User: The target is a TusA family sulfurtransferase from an unclassified Psychrobacter, possibly just one domain of it, and the binder is a 63-residue minibinder.

Target: MSLSAHTAPTDAQPWLAKLPTEITETLTAPIETFIDGRNLACPMPLLKTKVGLRTVNMGNMLYLLATDPNSQTDIQAFCRQSNLPLYQYTTPNDTTEGFVYHFFILKSQ

Starting binder: SAEVLRQFKGLFIYLRPRDPAFANRLSDAFADAFEADDVDEMREVIRRFRRDWPRLLARRAAQ

The predicted pose of the binder on its target:
Amino acid sequence: MSLSAHTAPTDAQPWLAKLPTEITETLTAPIETFIDGRNLACPMPLLKTKVGLRTVNMGNMLYLLATDPNSQTDIQAFCRQSNLPLYQYTTPNDTTEGFVYHFFILKSQ
Amino acid sequence: SAEVLRQFKGLFIYLRPRDPAFANRLSDAFADAFEADDVDEMREVIRRFRRDWPRLLARRAAQ
């Protein structure tokens, strides 16, 4: 498990464990903040992300979960406009049909 | 309050495909008020962007 995954908030760790090791090993910056945005309709995951990034220290990451497919467009557009590196991965939703979208946003600005 | 969040969602979803940069400015201003837990400012942000949108369209039509 990467250094980033070992230092992540406790609530994030079960979700990181669902990702392939090769994915989590590419996350070299600490995950400082975790936002569980599952079952929130867009644009609520985006709003929470904007608020959450204000307290993330430069060089660290915010980790967001979402289940609304429209959040992908929201988060991608936000990161592009803000020039923030974005790393994404998608896993099946274990409890319902659909997917869980994983977003890692690096506070580089 | 739930009402102000519903109003924000409706406005943001309406604006996003029409003017992404304007929608981004709306969500930035709203996030400031939301973080401060300032419901009056949340309402004021919505009112301001609702007012400003037709003014922006009118300026573009005049060009």

What is the site like?

Expert: Target loop residues C42 and P43 lead into a helical stretch bearing M44, L46, L47, K48, K50, V51 and R54. Another helical stretch contributes N70, T73, D74, A77, F78, Q81 and S82. The binder faces them with its first two helices. All structures and binding outcomes here are computed, and none is measured.

User: How does R16M+D28E fare? Binder R16, in helix 1, forms a salt bridge with target D74 and a hydrogen bond to the T73 backbone. Binder D28, in helix 2, pairs with target K50.

Expert: This variant is predicted to weaken binding, so the start remains the running best. No reliable pose emerges. Methionine cannot pair with an acid, which may be the cost, though the longer glutamate could also contribute.

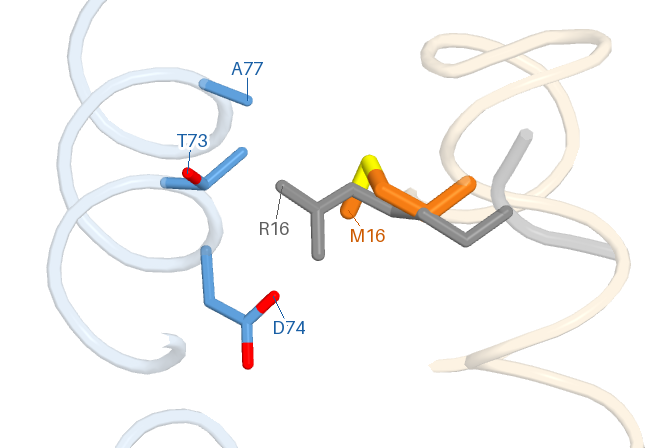
R16M near target T73, D74 and A77, with the old side chain gray, the new one orange and target residues blue. Throughout, dashed lines are the polar contacts of just the one model drawn; only those that persist from model to model count as bonds in the text.

User: What about F8N+R16D? Binder F8, in helix 1, rests against target P43 and L47, while R16 pairs with target D74.

Expert: It is predicted to bind far worse, and its placement is uncertain. Asparagine probably suits that nonpolar patch poorly, and aspartate would put like charges together at target D74.

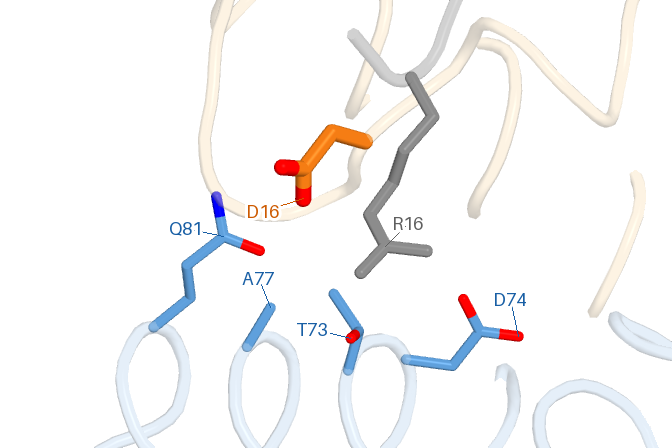
R16D overlaid on the earlier design's pose, with target T73, D74, A77 and Q81.

User: And D28L+F34L? In helix 2, binder D28 pairs with target K50, and F34 lies against target L47.

Expert: These swaps are predicted to impair binding greatly, leaving no dependable pose. Losing the charge pair and shrinking a hydrophobic side chain are both plausible causes.

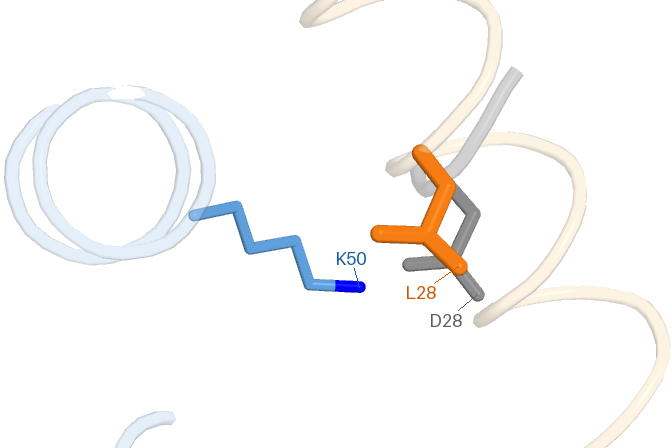
D28L beside target K50.

User: What does I13H do? Binder I13, in helix 1, only grazes target C42.

Expert: It is predicted to improve binding and becomes the running best. H13 hydrogen-bonds to target D74, although binder F12 loses touch with target P43. A polar partner for the acid seems more useful here than a loosely placed hydrophobic group.

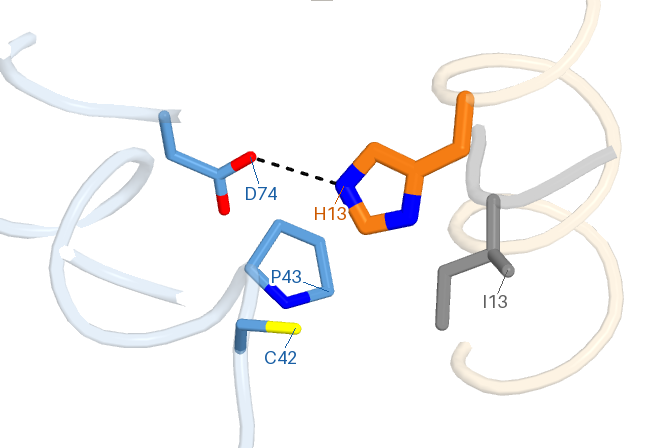
I13H with target C42, P43 and D74.

User: How about H13K+E35L? Binder H13 bonds to target D74. Binder E35, in helix 2, touches target V51 and forms a salt bridge with R54.

Expert: The pair is predicted to diminish binding. K13 turns to hydrogen-bond with the target's C42 backbone, while L35 lies against target V51 and R54 without a charge to offer. Binder F34 also leaves target M44. The lost polar links to target D74 and R54 may outweigh the new bond.

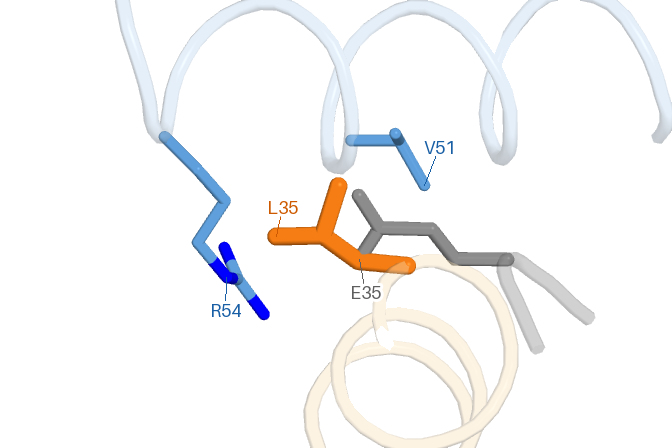
E35L with target V51 and R54.

User: What happens with L5G+F8I? In helix 1, binder L5 sits against target M44, and F8 covers target P43 and L47.

Expert: This variant is predicted to bind worse. G5 makes no lasting contact, I8 merely brushes target P43 and M44, and binder F34 loses target L47. The hydrophobic patch is probably less well covered, and glycine may also loosen the helix.

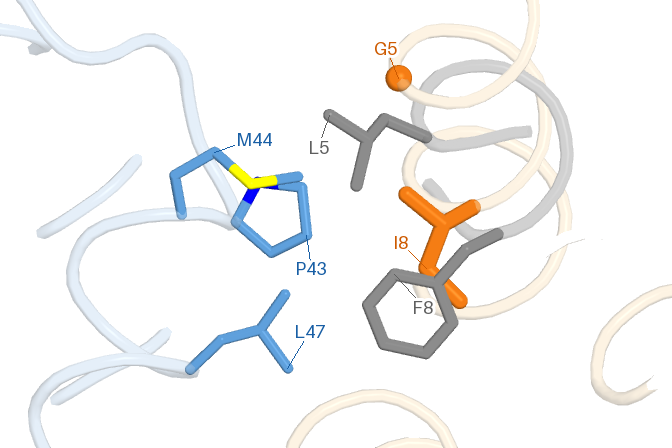
F8I and L5G with target P43, M44 and L47.

User: And N24Q? Binder N24, in helix 2, hydrogen-bonds to target K50 and touches Q81.

Expert: That swap alone is predicted to weaken binding sharply, and the binder has no trustworthy pose. Glutamine keeps the amide but adds a methylene, so the position probably depends on asparagine's shorter reach.

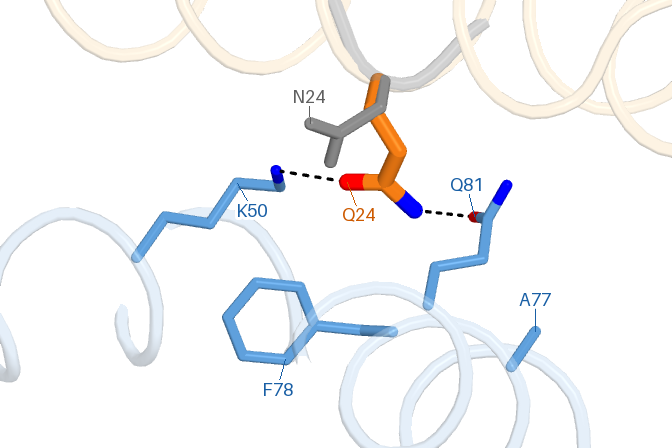
N24Q with target K50, A77, F78 and Q81.

User: What of I46V+D52N? Both binder residues lie in helix 3, and neither has a lasting target contact.

Expert: Together they are predicted to strengthen binding, and both carry forward in the running best. The new residues also stay clear of the target, so contacts do not explain the gain.

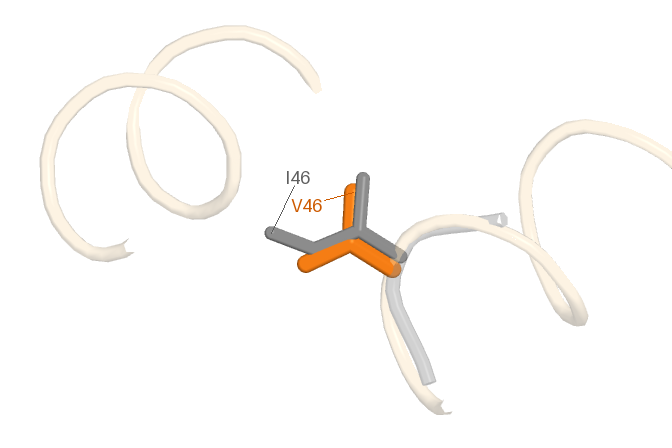
I46V, with no target residue near enough to be drawn.

User: How does F12V+H13R turn out? In helix 1, binder F12 leans on target L46, and H13 bonds to target D74.

Expert: It is predicted to boost binding and takes over as the running best. V12 has no stable contact, and R13 only skims target C42 and N70. Binder R16 gains contact with target A77, while binder K9 loses a hydrogen bond to the target's C42 backbone. Perhaps the smaller valine lets R16 settle, but the contacts give no clear explanation.

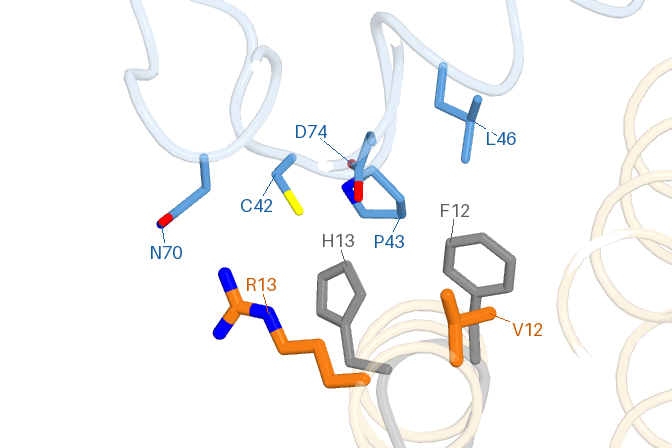
H13R and F12V with target C42, P43, L46, N70 and D74.

User: What about R16K+P20H? Binder R16 pairs with target D74 and touches A77. Binder P20, in helix 2, rests against target Q81.

Expert: This variant is predicted to bind much worse, with no reliable pose. Lysine keeps the positive charge, so either arginine's broad, hydrogen-bonding tip matters, or histidine is a poor substitute for proline, or both.

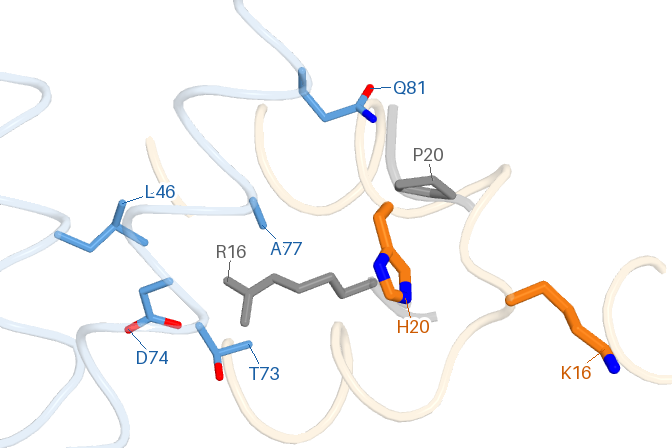
R16K and P20H overlaid on the earlier design's pose, with target L46, T73, D74, A77 and Q81.

User: And K9R+V12L? Binder K9, in helix 1, lies along target C42 and P43, while V12 has no steady partner.

Expert: The pair is predicted to improve binding, making it the running best. R9 keeps those contacts and hydrogen-bonds to the target's C42 backbone, and L12 lightly touches target L46 and D74. Arginine may grip the loop more securely, and leucine suits a helix better than valine, but their shares cannot be separated.

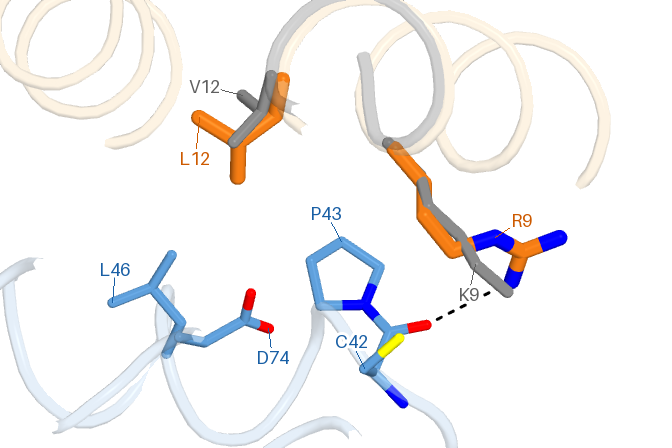
K9R and V12L with target C42, P43, L46 and D74.

User: What does R13E+A31K do? Binder R13 skims target C42 and N70, and binder A31, in helix 2, sits against target K50.

Expert: It is predicted to impair binding severely, and the pose is unresolved. Repulsion is plausible at either place: E13 would lie near target D74, and the bulky K31 near target K50 and R54.

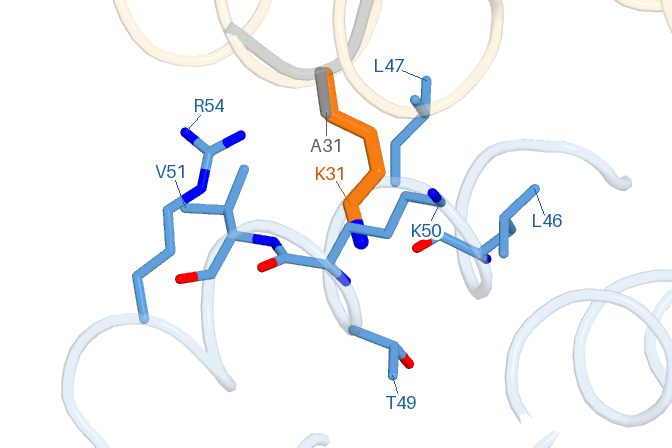
A31K overlaid on the earlier design's pose, with target L46, L47, T49, K50, V51 and R54.

User: How about F8L+L12R? Binder F8 covers target P43 and L47, and L12 grazes target L46 and D74.

Expert: These swaps are predicted to diminish binding greatly. L8 keeps only target P43, while R12 touches P43 and forms a salt bridge with target D74. Binder R16 loses target A77, and binder S27 loses its hydrogen bond to target K50. The new charge pair may come at the price of a poorer overall fit.

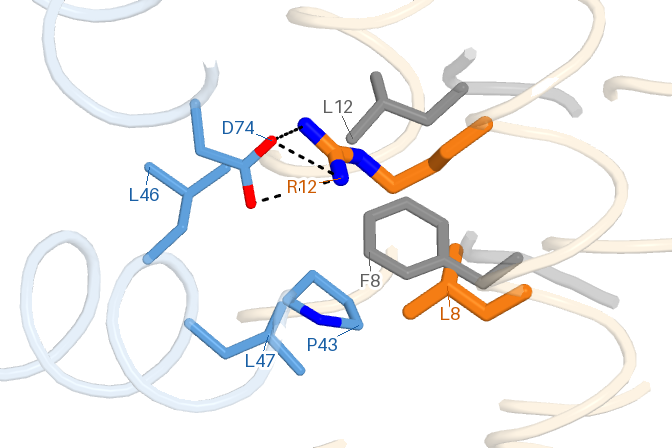
F8L and L12R with target P43, L46, L47 and D74.

User: And R13P+D37G? Binder R13 lightly touches target C42 and N70, while binder D37, in a loop, has no lasting target contact.

Expert: The variant is predicted to bind far worse. Neither new residue holds a target contact. So little contact is lost that the cause may lie in the binder's fold: proline can distort helix 1, and glycine can loosen the loop.

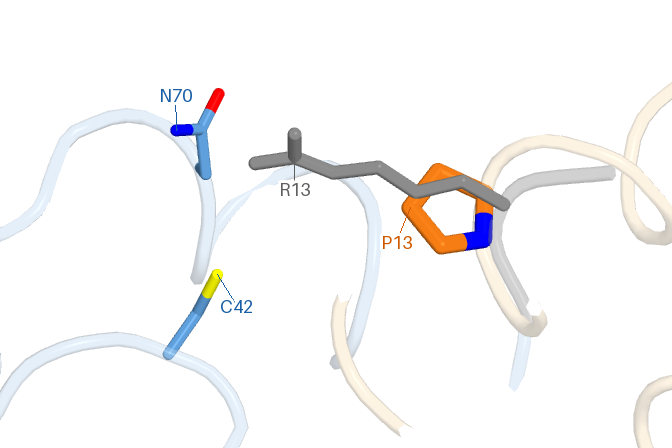
R13P with target C42 and N70.

User: What happens with P20L? Binder P20 rests against target Q81.

Expert: It is predicted to weaken binding. L20 still touches target Q81, so the contacts leave this unexplained. Proline's rigid ring may help shape the start of helix 2.

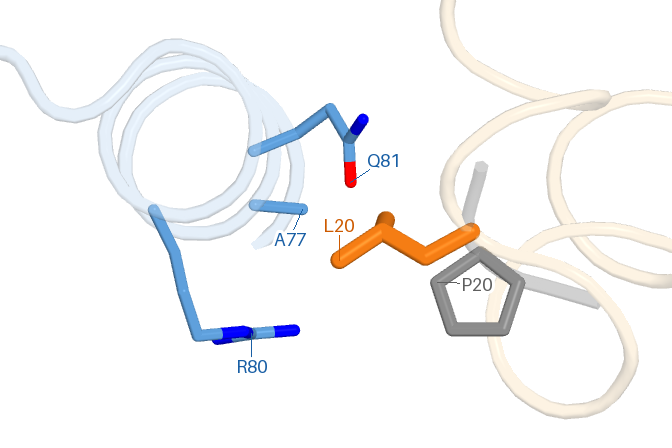
P20L with target A77, R80 and Q81.

User: What of R16Y+D28E? Binder R16 pairs with target D74 and touches A77, and binder D28 pairs with target K50.

Expert: This combination is predicted to impair binding heavily. Y16 lies against target A77 and Q81 but gives up D74. E28 forms salt bridges with target K50 and R54, while binder N24 loses its hydrogen bond to K50. Leaving D74 is a likely cost, but D28E also accompanies R16M, so glutamate may share the blame.

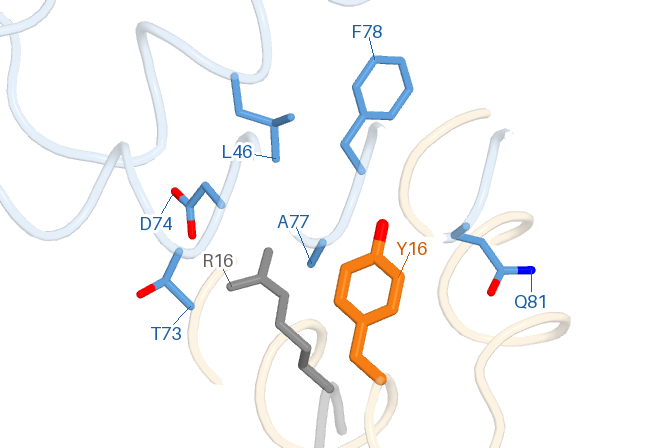
R16Y with target L46, T73, D74, A77, F78 and Q81.

User: How does L5W+P20I fare? Binder L5 touches target M44, and P20 touches target Q81.

Expert: It is predicted to bind much worse and has no dependable placement. Replacing proline probably contributes, as with P20L, and tryptophan may be too bulky beside target M44.

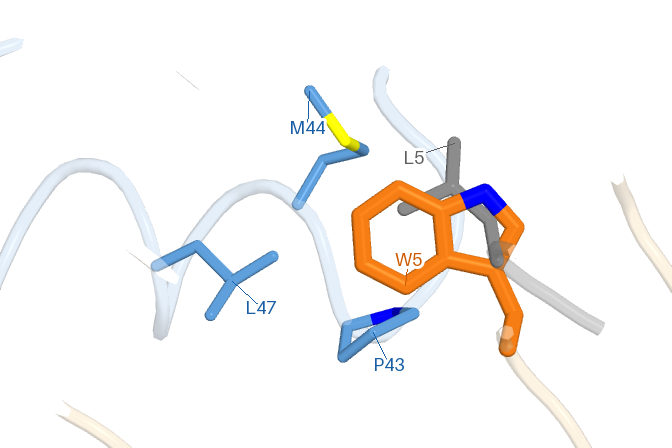
L5W with target P43, M44 and L47.

User: And F8M+A21T? Binder F8 covers target P43 and L47, and binder A21, in helix 2, just brushes target Q81.

Expert: Predicted binding is about unchanged, and the running best stays. M8 only grazes target P43, T21 still brushes Q81, and binder R9 loses P43. Meanwhile binder F34 reaches target K48, and the backbone of binder N24 hydrogen-bonds to target K50. These gains may offset the losses, so phenylalanine at binder position 8 seems replaceable in some settings.

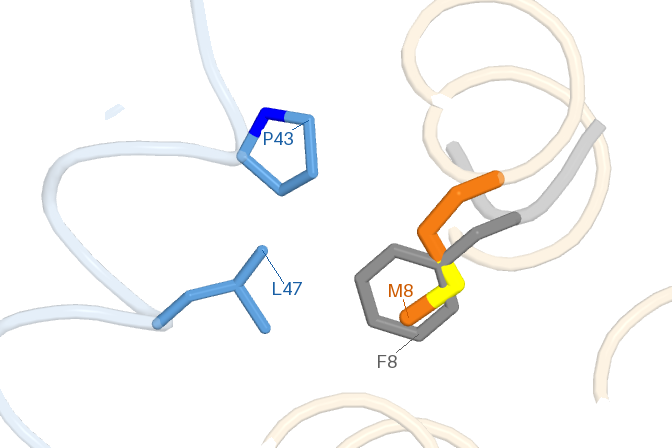
F8M with target P43 and L47.

User: What about F8L+D28K? Binder F8 lies against target P43 and L47, and D28 pairs with target K50.

Expert: The swaps are predicted to diminish binding steeply, with no reliable pose. Lysine facing target K50 probably turns attraction into repulsion, though leucine may also fit poorly.

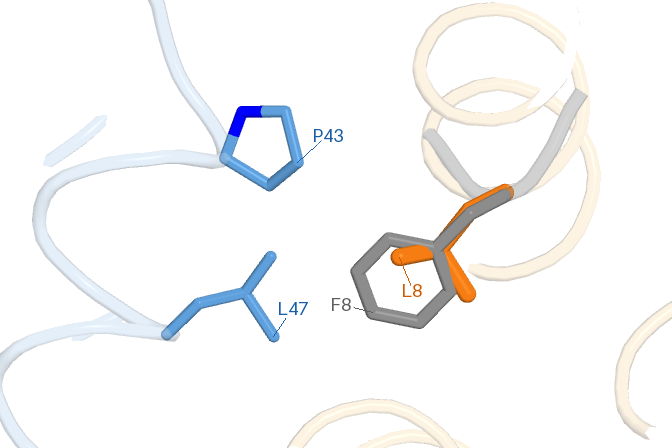
F8L overlaid on the earlier design's pose, with target P43 and L47.

User: Which design is best overall, and what does this target want?

Expert: It is the running best reached with K9R+V12L, which differs from the start by K9R+F12L+I13R+I46V+D52N. It is predicted to bind far better than the start, with a confidently modelled interface.

Final binder: SAEVLRQFRGLLRYLRPRDPAFANRLSDAFADAFEADDVDEMREVVRRFRRNWPRLLARRAAQ

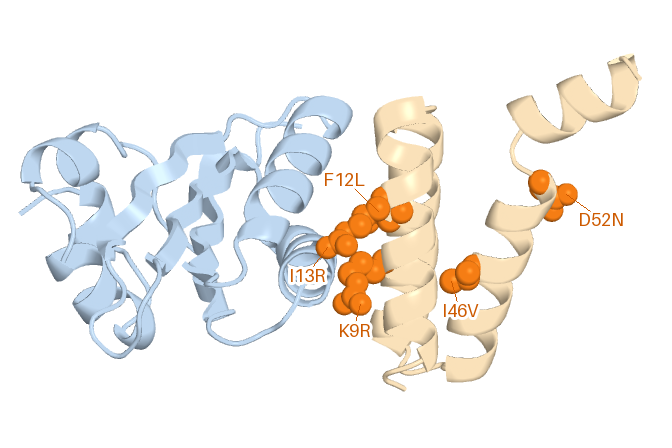
The whole final complex, with the target pale blue, the binder pale orange and side chains that differ from the start as orange spheres.

The predictions favor hydrophobic cover for target P43, M44 and L47, supplied by binder L5, F8, F30 and F34, with binder R9 bonding to the target's C42 backbone. Target D74 is matched by binder R16. Nearby, the favored designs carry leucine or valine at binder position 12 and histidine or arginine at 13.

On helix 2, they favor proline at binder position 20 beside target Q81, and the short polar N24, S27 and D28 around target K50, with a small A31 alongside. Binder acids D32 and E35 complement target R54. Many of these preferences rest on paired swaps or modelled contacts alone, while N24 and P20 have support from single swaps.

The predictions argue against like charges facing target D74, K50 or R54, against replacing binder R16 or P20, against lengthening binder N24, and against proline within helix 1. An added salt bridge is not enough if the surrounding fit suffers.